Q: The target is a MaoC-like domain-containing protein: MTHSSTTISHPKDLLTMVGDDLGTSPWVEVGQDRINLFADATGDHQWIHVDVERAKQGPFGGPIAHGYLTLSLLIPLWSQILVFEELGMAVNYGLNKVRFPAPVPAGSRVRVTASLAGAEEVAGGGVQATIDAVMELEGAPKPVCIAQMVHRYYKD

The starting minibinder is: LNEYQVMEAMAQFMRQKYGPNFGKDPDDEETKSPTDYVLGEYMSIFQDEELYQEFMAFLKEFAKQ

A model of the two together, with the target as the first chain:
């Protein structure tokens, strides 16, 4: 119910944590101003996202966020779940699978709960982590984004 | 209608037009709900004015159930 985090001192600590619940981020609001900025950045101005008056007449009663905006929010929210005691290098290596089961209405709040699905050593003294992330919508029964993130962490 | 009922309507509408497997995960034979689908599969409804109007008419009838 409350947000929680996991603090580690070395990327290699992850090797012993596979299967662990890593925590839950704070809520973040997905306001129309953020949606409009994302539309401008990507060139995706589809009316269901940015035309507030038309979207009010639409099936969701208002605008909804781009799916990729909600995916993009995983990074800042994830940074509040797994915390390193010392600064290392973190690499957004990629994603394995992403789903968007439900829309995110403008003005609503989302948060992420994450668990460690896998961890392995990689060249250069790094650790590749596979993270199962579930983004929930405040007050909703089902997630709005399900993703498996692949990150690499280096102490130095 | 809530967001999940709208998603269910979108799934039913698109499956009627394009076949019963539209929007289903080919690796998940037990998909039971529109929330098991990728939202992006249904966003094409909003890109075509004629399709959108057909959907809104369908949604009106769906809401009566």
């Amino acid at each position: 119910m409350t947000h929680s985090s996991t603090t580690i001192s070395h990327p290699k600590d992850l090797l012993t944590m596979v299967g662990d619940d890593l925590g839950t981020s704070p809520w973040v609001e997905v306001g129309q101003d953020r949606i409009n900025l994302f539309a401008d950045a990507t060139g995706d101005h589809q009316w269901i996202h940015v035309d507030v008056e038309r979207a009010k007449q639409g099936p969701f009663g208002g605008p909804i966020a781009h799916g990729y905006l909600t995916l993009s929010l995983l990074i800042p929210l994830w940074s509040q779940i797994l915390v390193f005691e010392e600064l290392g290098m973190a690499v957004n290596y990629g994603l394995n699978k992403v789903r968007f089961p439900a829309p995110v209405p403008a003005g609503s709040r989302v948060r992420v709960t994450a668990s460690l699905a896998g961890a392995e050593e990689v060249a250069g003294g790094g650790v590749q982590a596979t993270i199962d992330a579930v983004m929930e919508l405040e007050g909703a029964p089902k997630p709005v984004c399900i993703a498996q993130m692949v990150h690499r962490y280096y102490k130095d | 209608l809530n967001e999940y009922q709208v998603m269910e309507a979108m799934a039913q509408f698109m499956r009627q037009k394009y076949g019963p497997n539209f929007g289903k995960d080919p690796d998940d034979e037990e998909t039971k709900s529109p929330t098991d689908y990728v939202l992006g599969e249904y966003m094409s409804i909003f890109q075509d004015e004629e399709l959108y109007q057909e959907f809104m008419a369908f949604l009106k009838e769906f809401a009566k159930q």

All structures and binding outcomes here come from computation, not measurement.

What happens with the binder mutations Tyr4Arg, Phe46Glu and Glu49Lys?

A: They are predicted to weaken binding greatly, leaving no reliable pose. In the starting binder, Tyr4 lies against the target's Ala102 and Pro141, Phe46 sits among its Trp47, Ile48, Pro59 and Phe60, and Glu49 pairs with its Arg54. Charging two aromatic positions and reversing a salt bridge could each be costly.

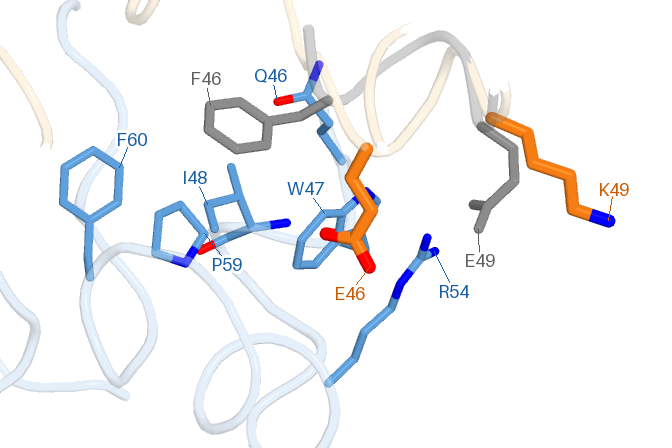
Phe46Glu and Glu49Lys, overlaid on the starting pose near target Trp47, Arg54 and Phe60, with old side chains gray, new ones orange and target residues blue. The close-ups each come from a single predicted structure, whose polar contacts are dashed; the discussion ignores those that don't recur across predictions.

Q: What about Phe46Met, Glu49Ser and Phe55His?

A: A large loss of binding is predicted, with no dependable placement. Methionine stays nonpolar but lacks the ring, serine cannot form the salt bridge to target Arg54, and histidine puts a more polar ring where binder Phe55 meets target Pro59.

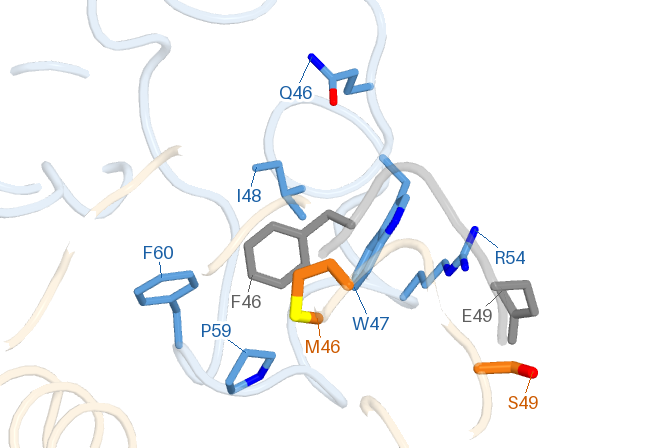
Phe46Met and Glu49Ser with target Trp47, Ile48, Arg54 and Phe60.

Q: And Tyr37His with Phe46Glu?

A: This pair is expected to hurt badly, and its pose is uncertain. Binder Tyr37 only grazes target Phe100 and Pro101, so the likelier cause is a carboxylate at position 46, in the target's hydrophobic patch.

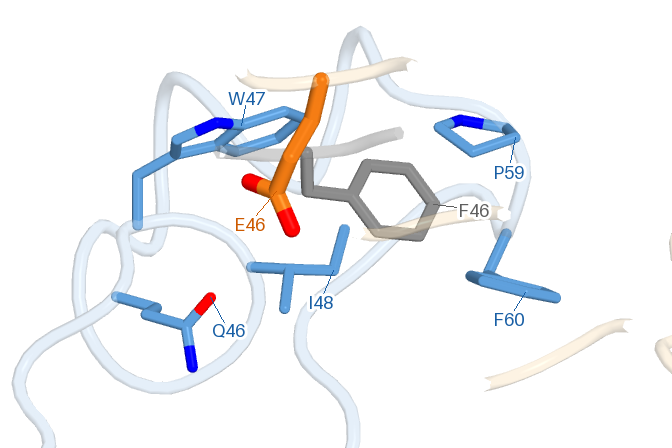
Phe46Glu beside target Trp47, Ile48, Pro59 and Phe60.

Q: How do Val6Glu and Tyr37Phe fare?

A: Predicted binding weakens sharply, and no trustworthy complex emerges. Val6, in the binder's first helix, rests on target Pro59 and Phe60. A charge there seems more disruptive than removing the hydroxyl from Tyr37, though the two are not separated.

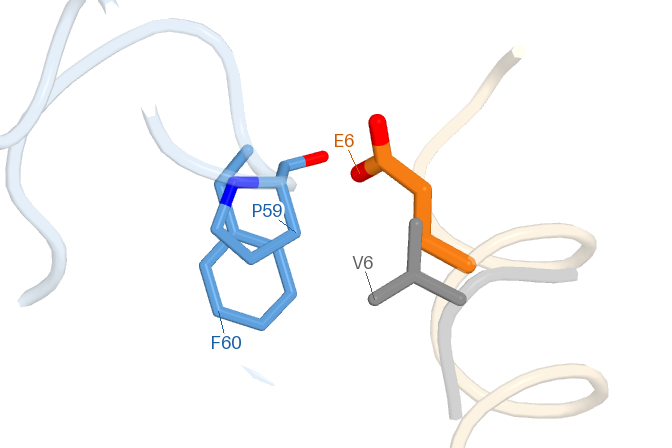
Val6Glu next to target Pro59 and Phe60.

Q: What do Glu3Arg, Met10Lys and Tyr52Leu do?

A: They are expected to hurt severely. Binder Glu3 lies against target Pro103, Met10 brushes target Phe60, and Tyr52 leans on target Trp47. Two positive charges near nonpolar surface and a lost ring are plausible causes, but the mutant's position is unresolved.

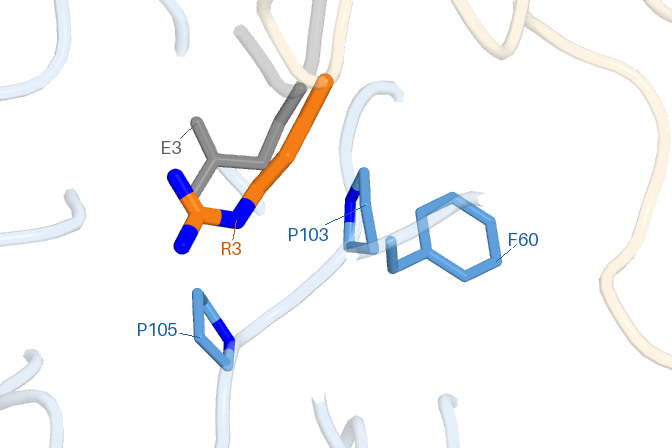
Glu3Arg near target Phe60, Pro103 and Pro105.

Q: And Met7Phe, Asp25Glu and Tyr52Phe?

A: Weaker binding is predicted, without a reliable pose. The mutations enlarge the residue against target Pro103, lengthen the acid paired with target Arg99, and remove a hydroxyl near target Trp47. Each keeps its general chemistry, and the contacts do not reveal which matters.

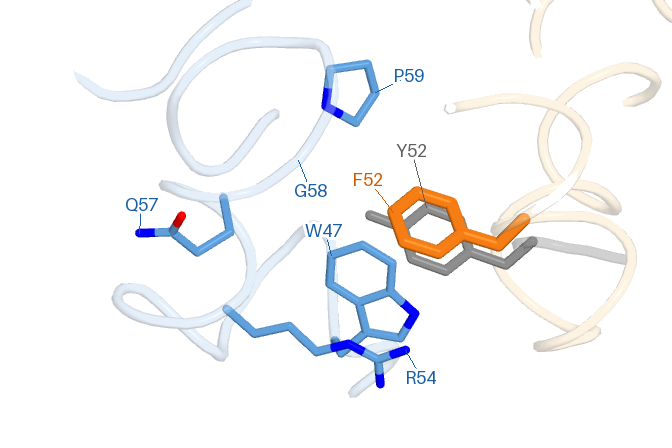
Tyr52Phe with target Trp47, Arg54 and Pro59.

Q: What comes of Glu3Asp with Tyr52Ser?

A: That mutant is expected to hurt, and its docking is unclear. Both side chains shrink, so they may no longer cover target Pro103 and Trp47, respectively.

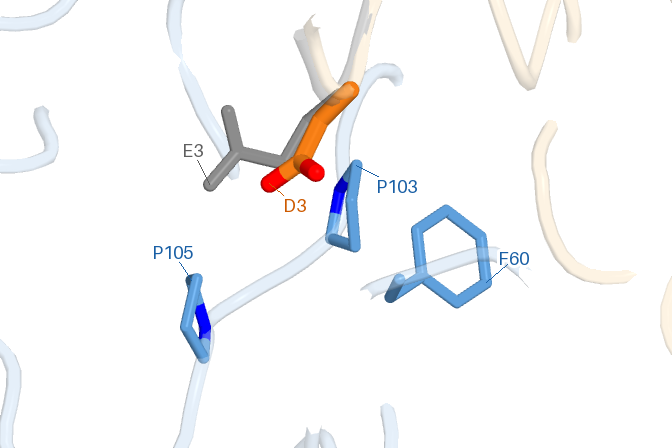
Glu3Asp near target Phe60, Pro103 and Pro105.

Q: What about Asn2Ser alone?

A: Predicted binding is essentially unchanged. Neither side chain makes lasting contact with the target, and the starting sequence remains the best design so far.

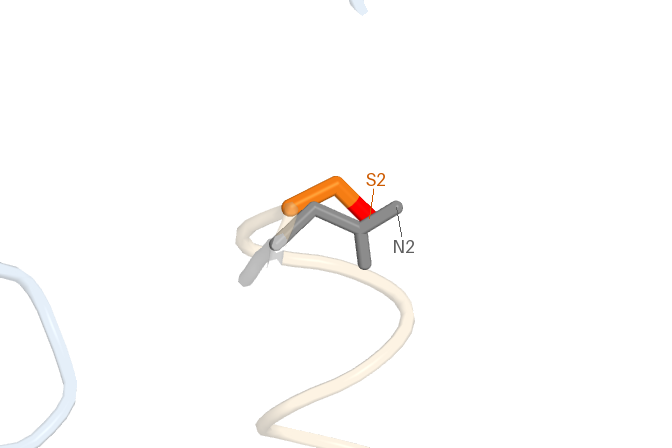
Asn2Ser, with no target residue close enough to be drawn.

Q: How about Val38Pro, Glu49Lys and Leu59Val?

A: Together they are predicted to weaken binding, with no convincing pose. Proline constrains the binder loop beside target Arg99 and Phe100, lysine puts a like charge opposite target Arg54, and valine has less reach toward target Pro59. Any could contribute.

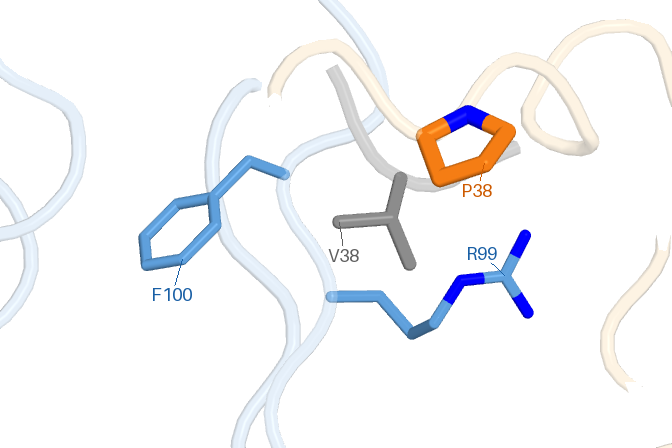
Val38Pro beside target Arg99 and Phe100.

Q: And Val38Asn?

A: It is predicted to strengthen binding. Valine hardly reaches target Arg99 and Phe100, whereas asparagine settles against Arg99 and hydrogen bonds to the Phe100 backbone. Its amide probably satisfies an exposed backbone group, which valine's side chain cannot do. This becomes the best design so far.

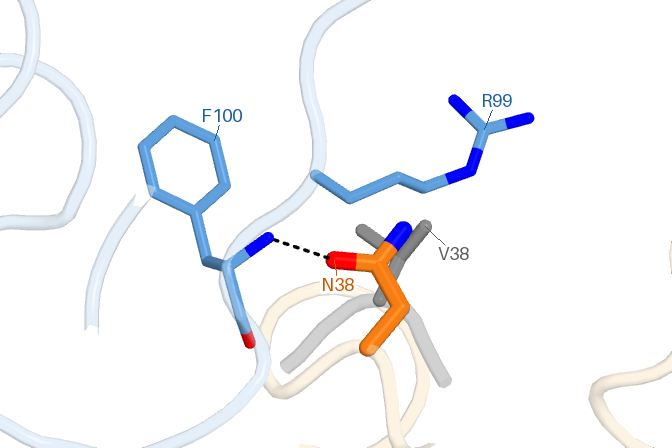
Val38Asn beside target Arg99 and Phe100.

Q: What if Met10Trp, Thr35Phe and Tyr37Trp are added to that?

A: They are expected to hurt a great deal. The original residues only skim the target, at Phe60, Lys142 and Phe100/Pro101, respectively. Three larger rings may crowd the interface or distort the binder's loop, though no reliable structure shows this.

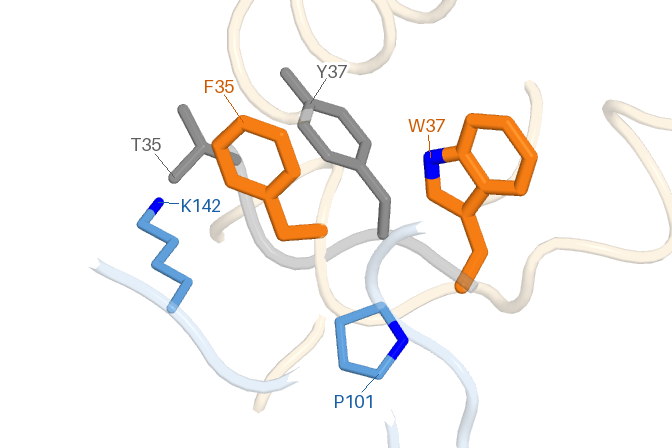
Thr35Phe and Tyr37Trp near target Pro101 and Lys142.

Q: What about Lys24Ile with Leu59Phe?

A: This pair is expected to help. Binder position 24 has no stable target contact either way. Phe59, in the third helix, keeps leucine's contact with target Pro59, and aromatic rings generally sit well against proline. Binder Met56 loses that proline, but binder Glu3, Met10 and Glu30 gain contacts with target Leu137, Phe60 and Lys97, respectively. The ring is the likelier contributor, and both mutations carry forward.

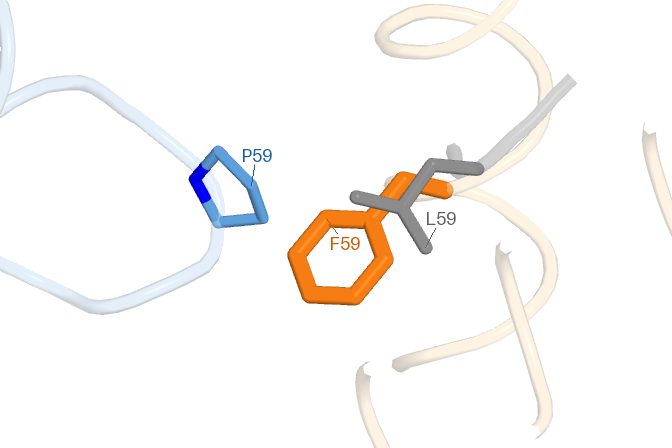
Leu59Phe against target Pro59.

Q: And Leu39Ile with Phe59Ala?

A: Binding is predicted to weaken. Ile39 preserves leucine's backbone hydrogen bond to target Phe100 and its packing against Phe100 and Pro103. Ala59, however, no longer holds target Pro59. Although binder Met56 regains that contact, the missing ring is the more probable cause.

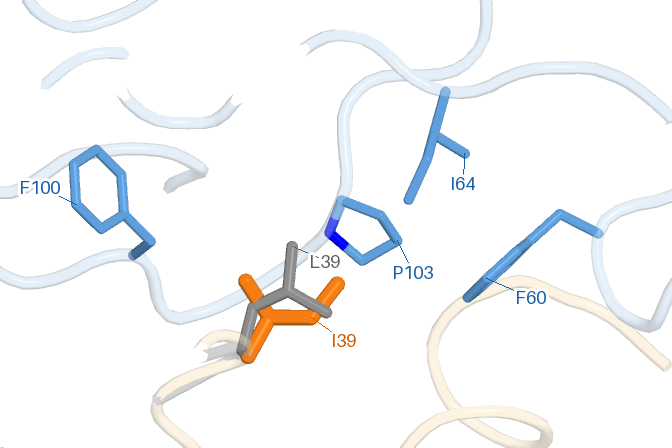
Leu39Ile among target Phe60, Ile64, Phe100 and Pro103.

Q: What does Val6Ala do?

A: It is expected to hurt. Alanine still touches target Pro59 and Phe60, but presumably fills the space less well. Other contacts also slip, including binder Glu3 with target Leu137 and binder Asn38 with target Arg99.

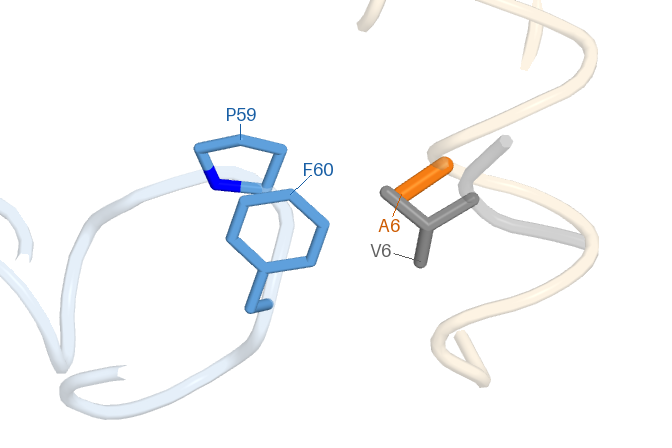
Val6Ala next to target Pro59 and Phe60.

Q: How do Tyr4Pro, Met43Gly and Phe46Leu turn out?

A: The prediction is for much weaker binding, with no settled pose. The binder gives up the ring against target Lys142, a light touch on target Ile48 and His49, and the ring beside target Trp47 and Phe60. Proline and glycine may also destabilize its helices.

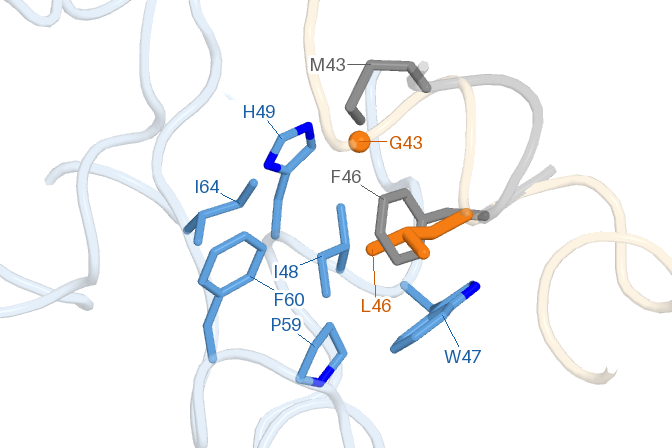
Phe46Leu and Met43Gly with target Trp47, Ile48, His49 and Phe60.

Q: And Glu3Met?

A: It is expected to make little difference. Methionine keeps target Pro103 and Pro105 and trades Leu137 for Phe60, while binder Gln47 loses its hydrogen bond to target Gln46. The acid seems dispensable here, but this mutation is not kept.

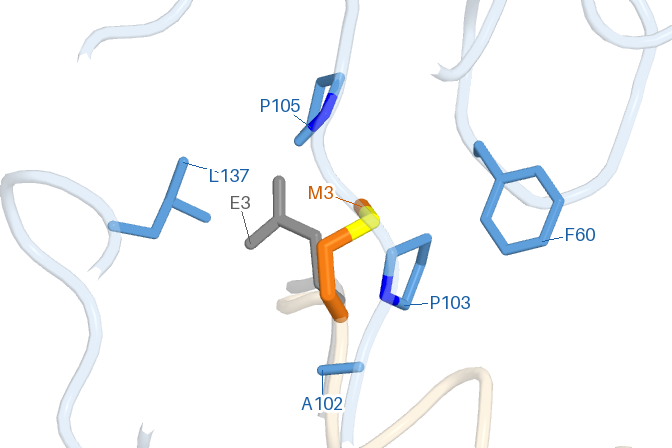
Glu3Met among target Phe60, Pro103, Pro105 and Leu137.

Q: What about Glu3Pro, Glu30Phe and Glu41Asp?

A: These are predicted to strengthen binding. Pro3 retains target Pro103, Pro105 and Leu137, and proline is often tolerated at a helix start. Phe30 gives up the salt bridge to target Lys97 but lies against Lys97, Arg99 and Ile146, whose aliphatic portions can support a ring. Binder Glu29 takes over the salt bridge, while position 41 stays off the interface. A few contacts fade, including binder Asn38 with target Arg99. No single mutation can be credited, and all three join the best design so far.

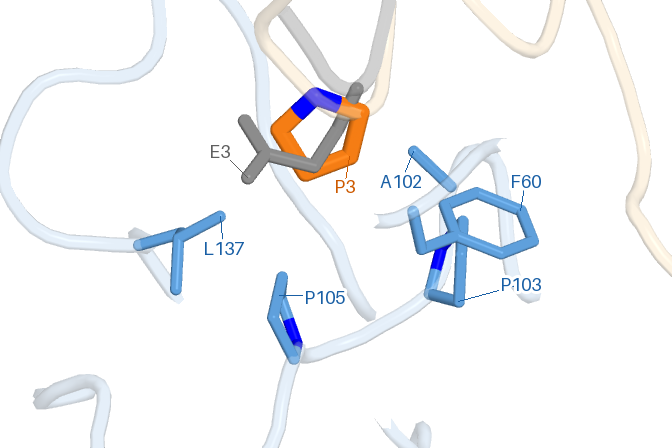
Glu3Pro among target Pro103, Pro105 and Leu137.

Q: And Tyr37Val with Asn38Ile?

A: The pair is expected to hurt. Val37 only grazes target Pro101. Ile38 contacts target Arg99 and Pro101 but loses the hydrogen bond to the Phe100 backbone. Binder Leu39 gains contacts, apparently too little to compensate. This fits the earlier preference for asparagine over valine, although position 37 may contribute.

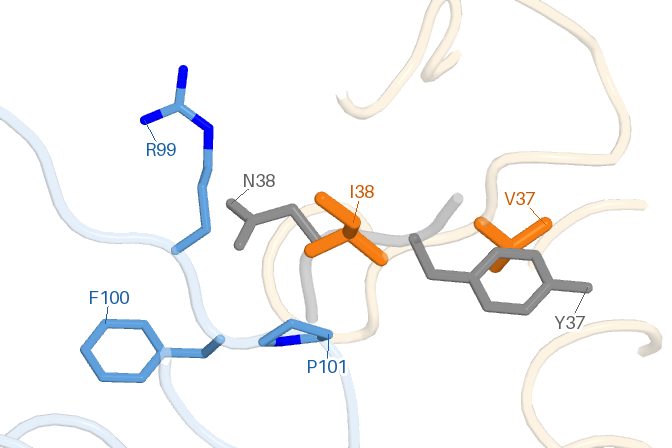
Asn38Ile and Tyr37Val near target Arg99, Phe100 and Pro101.

Q: Which design is best overall?

A: It carries Glu3Pro, Lys24Ile, Glu30Phe, Val38Asn, Glu41Asp and Leu59Phe, and is predicted to bind far more strongly than the start, with a confidently modelled interface: LNPYQVMEAMAQFMRQKYGPNFGIDPDDEFTKSPTDYNLGDYMSIFQDEELYQEFMAFFKEFAKQ

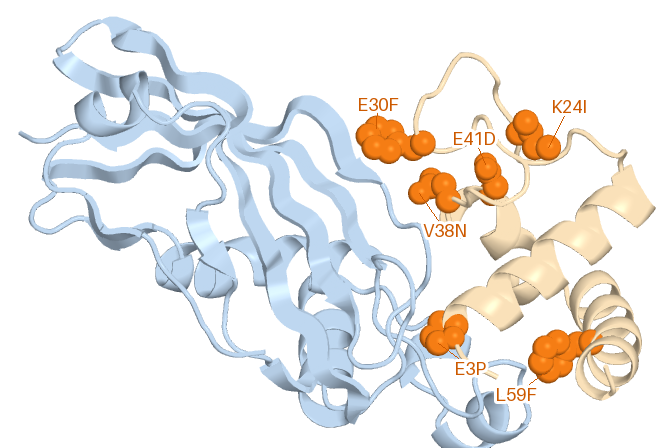
The whole final complex, with the target pale blue, the binder pale orange and side chains that differ from the start as orange spheres.

Q: What does this target want from a binder?

A: The predictions favor covering the target's Trp47, Ile48, Pro59 and Phe60 with aromatic rings at binder positions 46, 52, 55 and 59, supported by Val6 and Met56. Binder Pro3, Tyr4 and Met7 cover the proline-rich surface around target Pro103, and Phe30 lies across the target's Lys97, Arg99 and Ile146.

Among polar contacts, they favor Asn38 alongside the Leu39 backbone, both hydrogen bonding to target Phe100. Binder acids at 28, 29 and 49 pair with target Arg99, Lys97 and Arg54, respectively.

They disfavor shrinking binder Val6 and, less certainly because these mutations come in groups, charges at 6 or 46, lysine at 49, losing the aromatic rings, and adding bulk at 10, 35 and 37 together.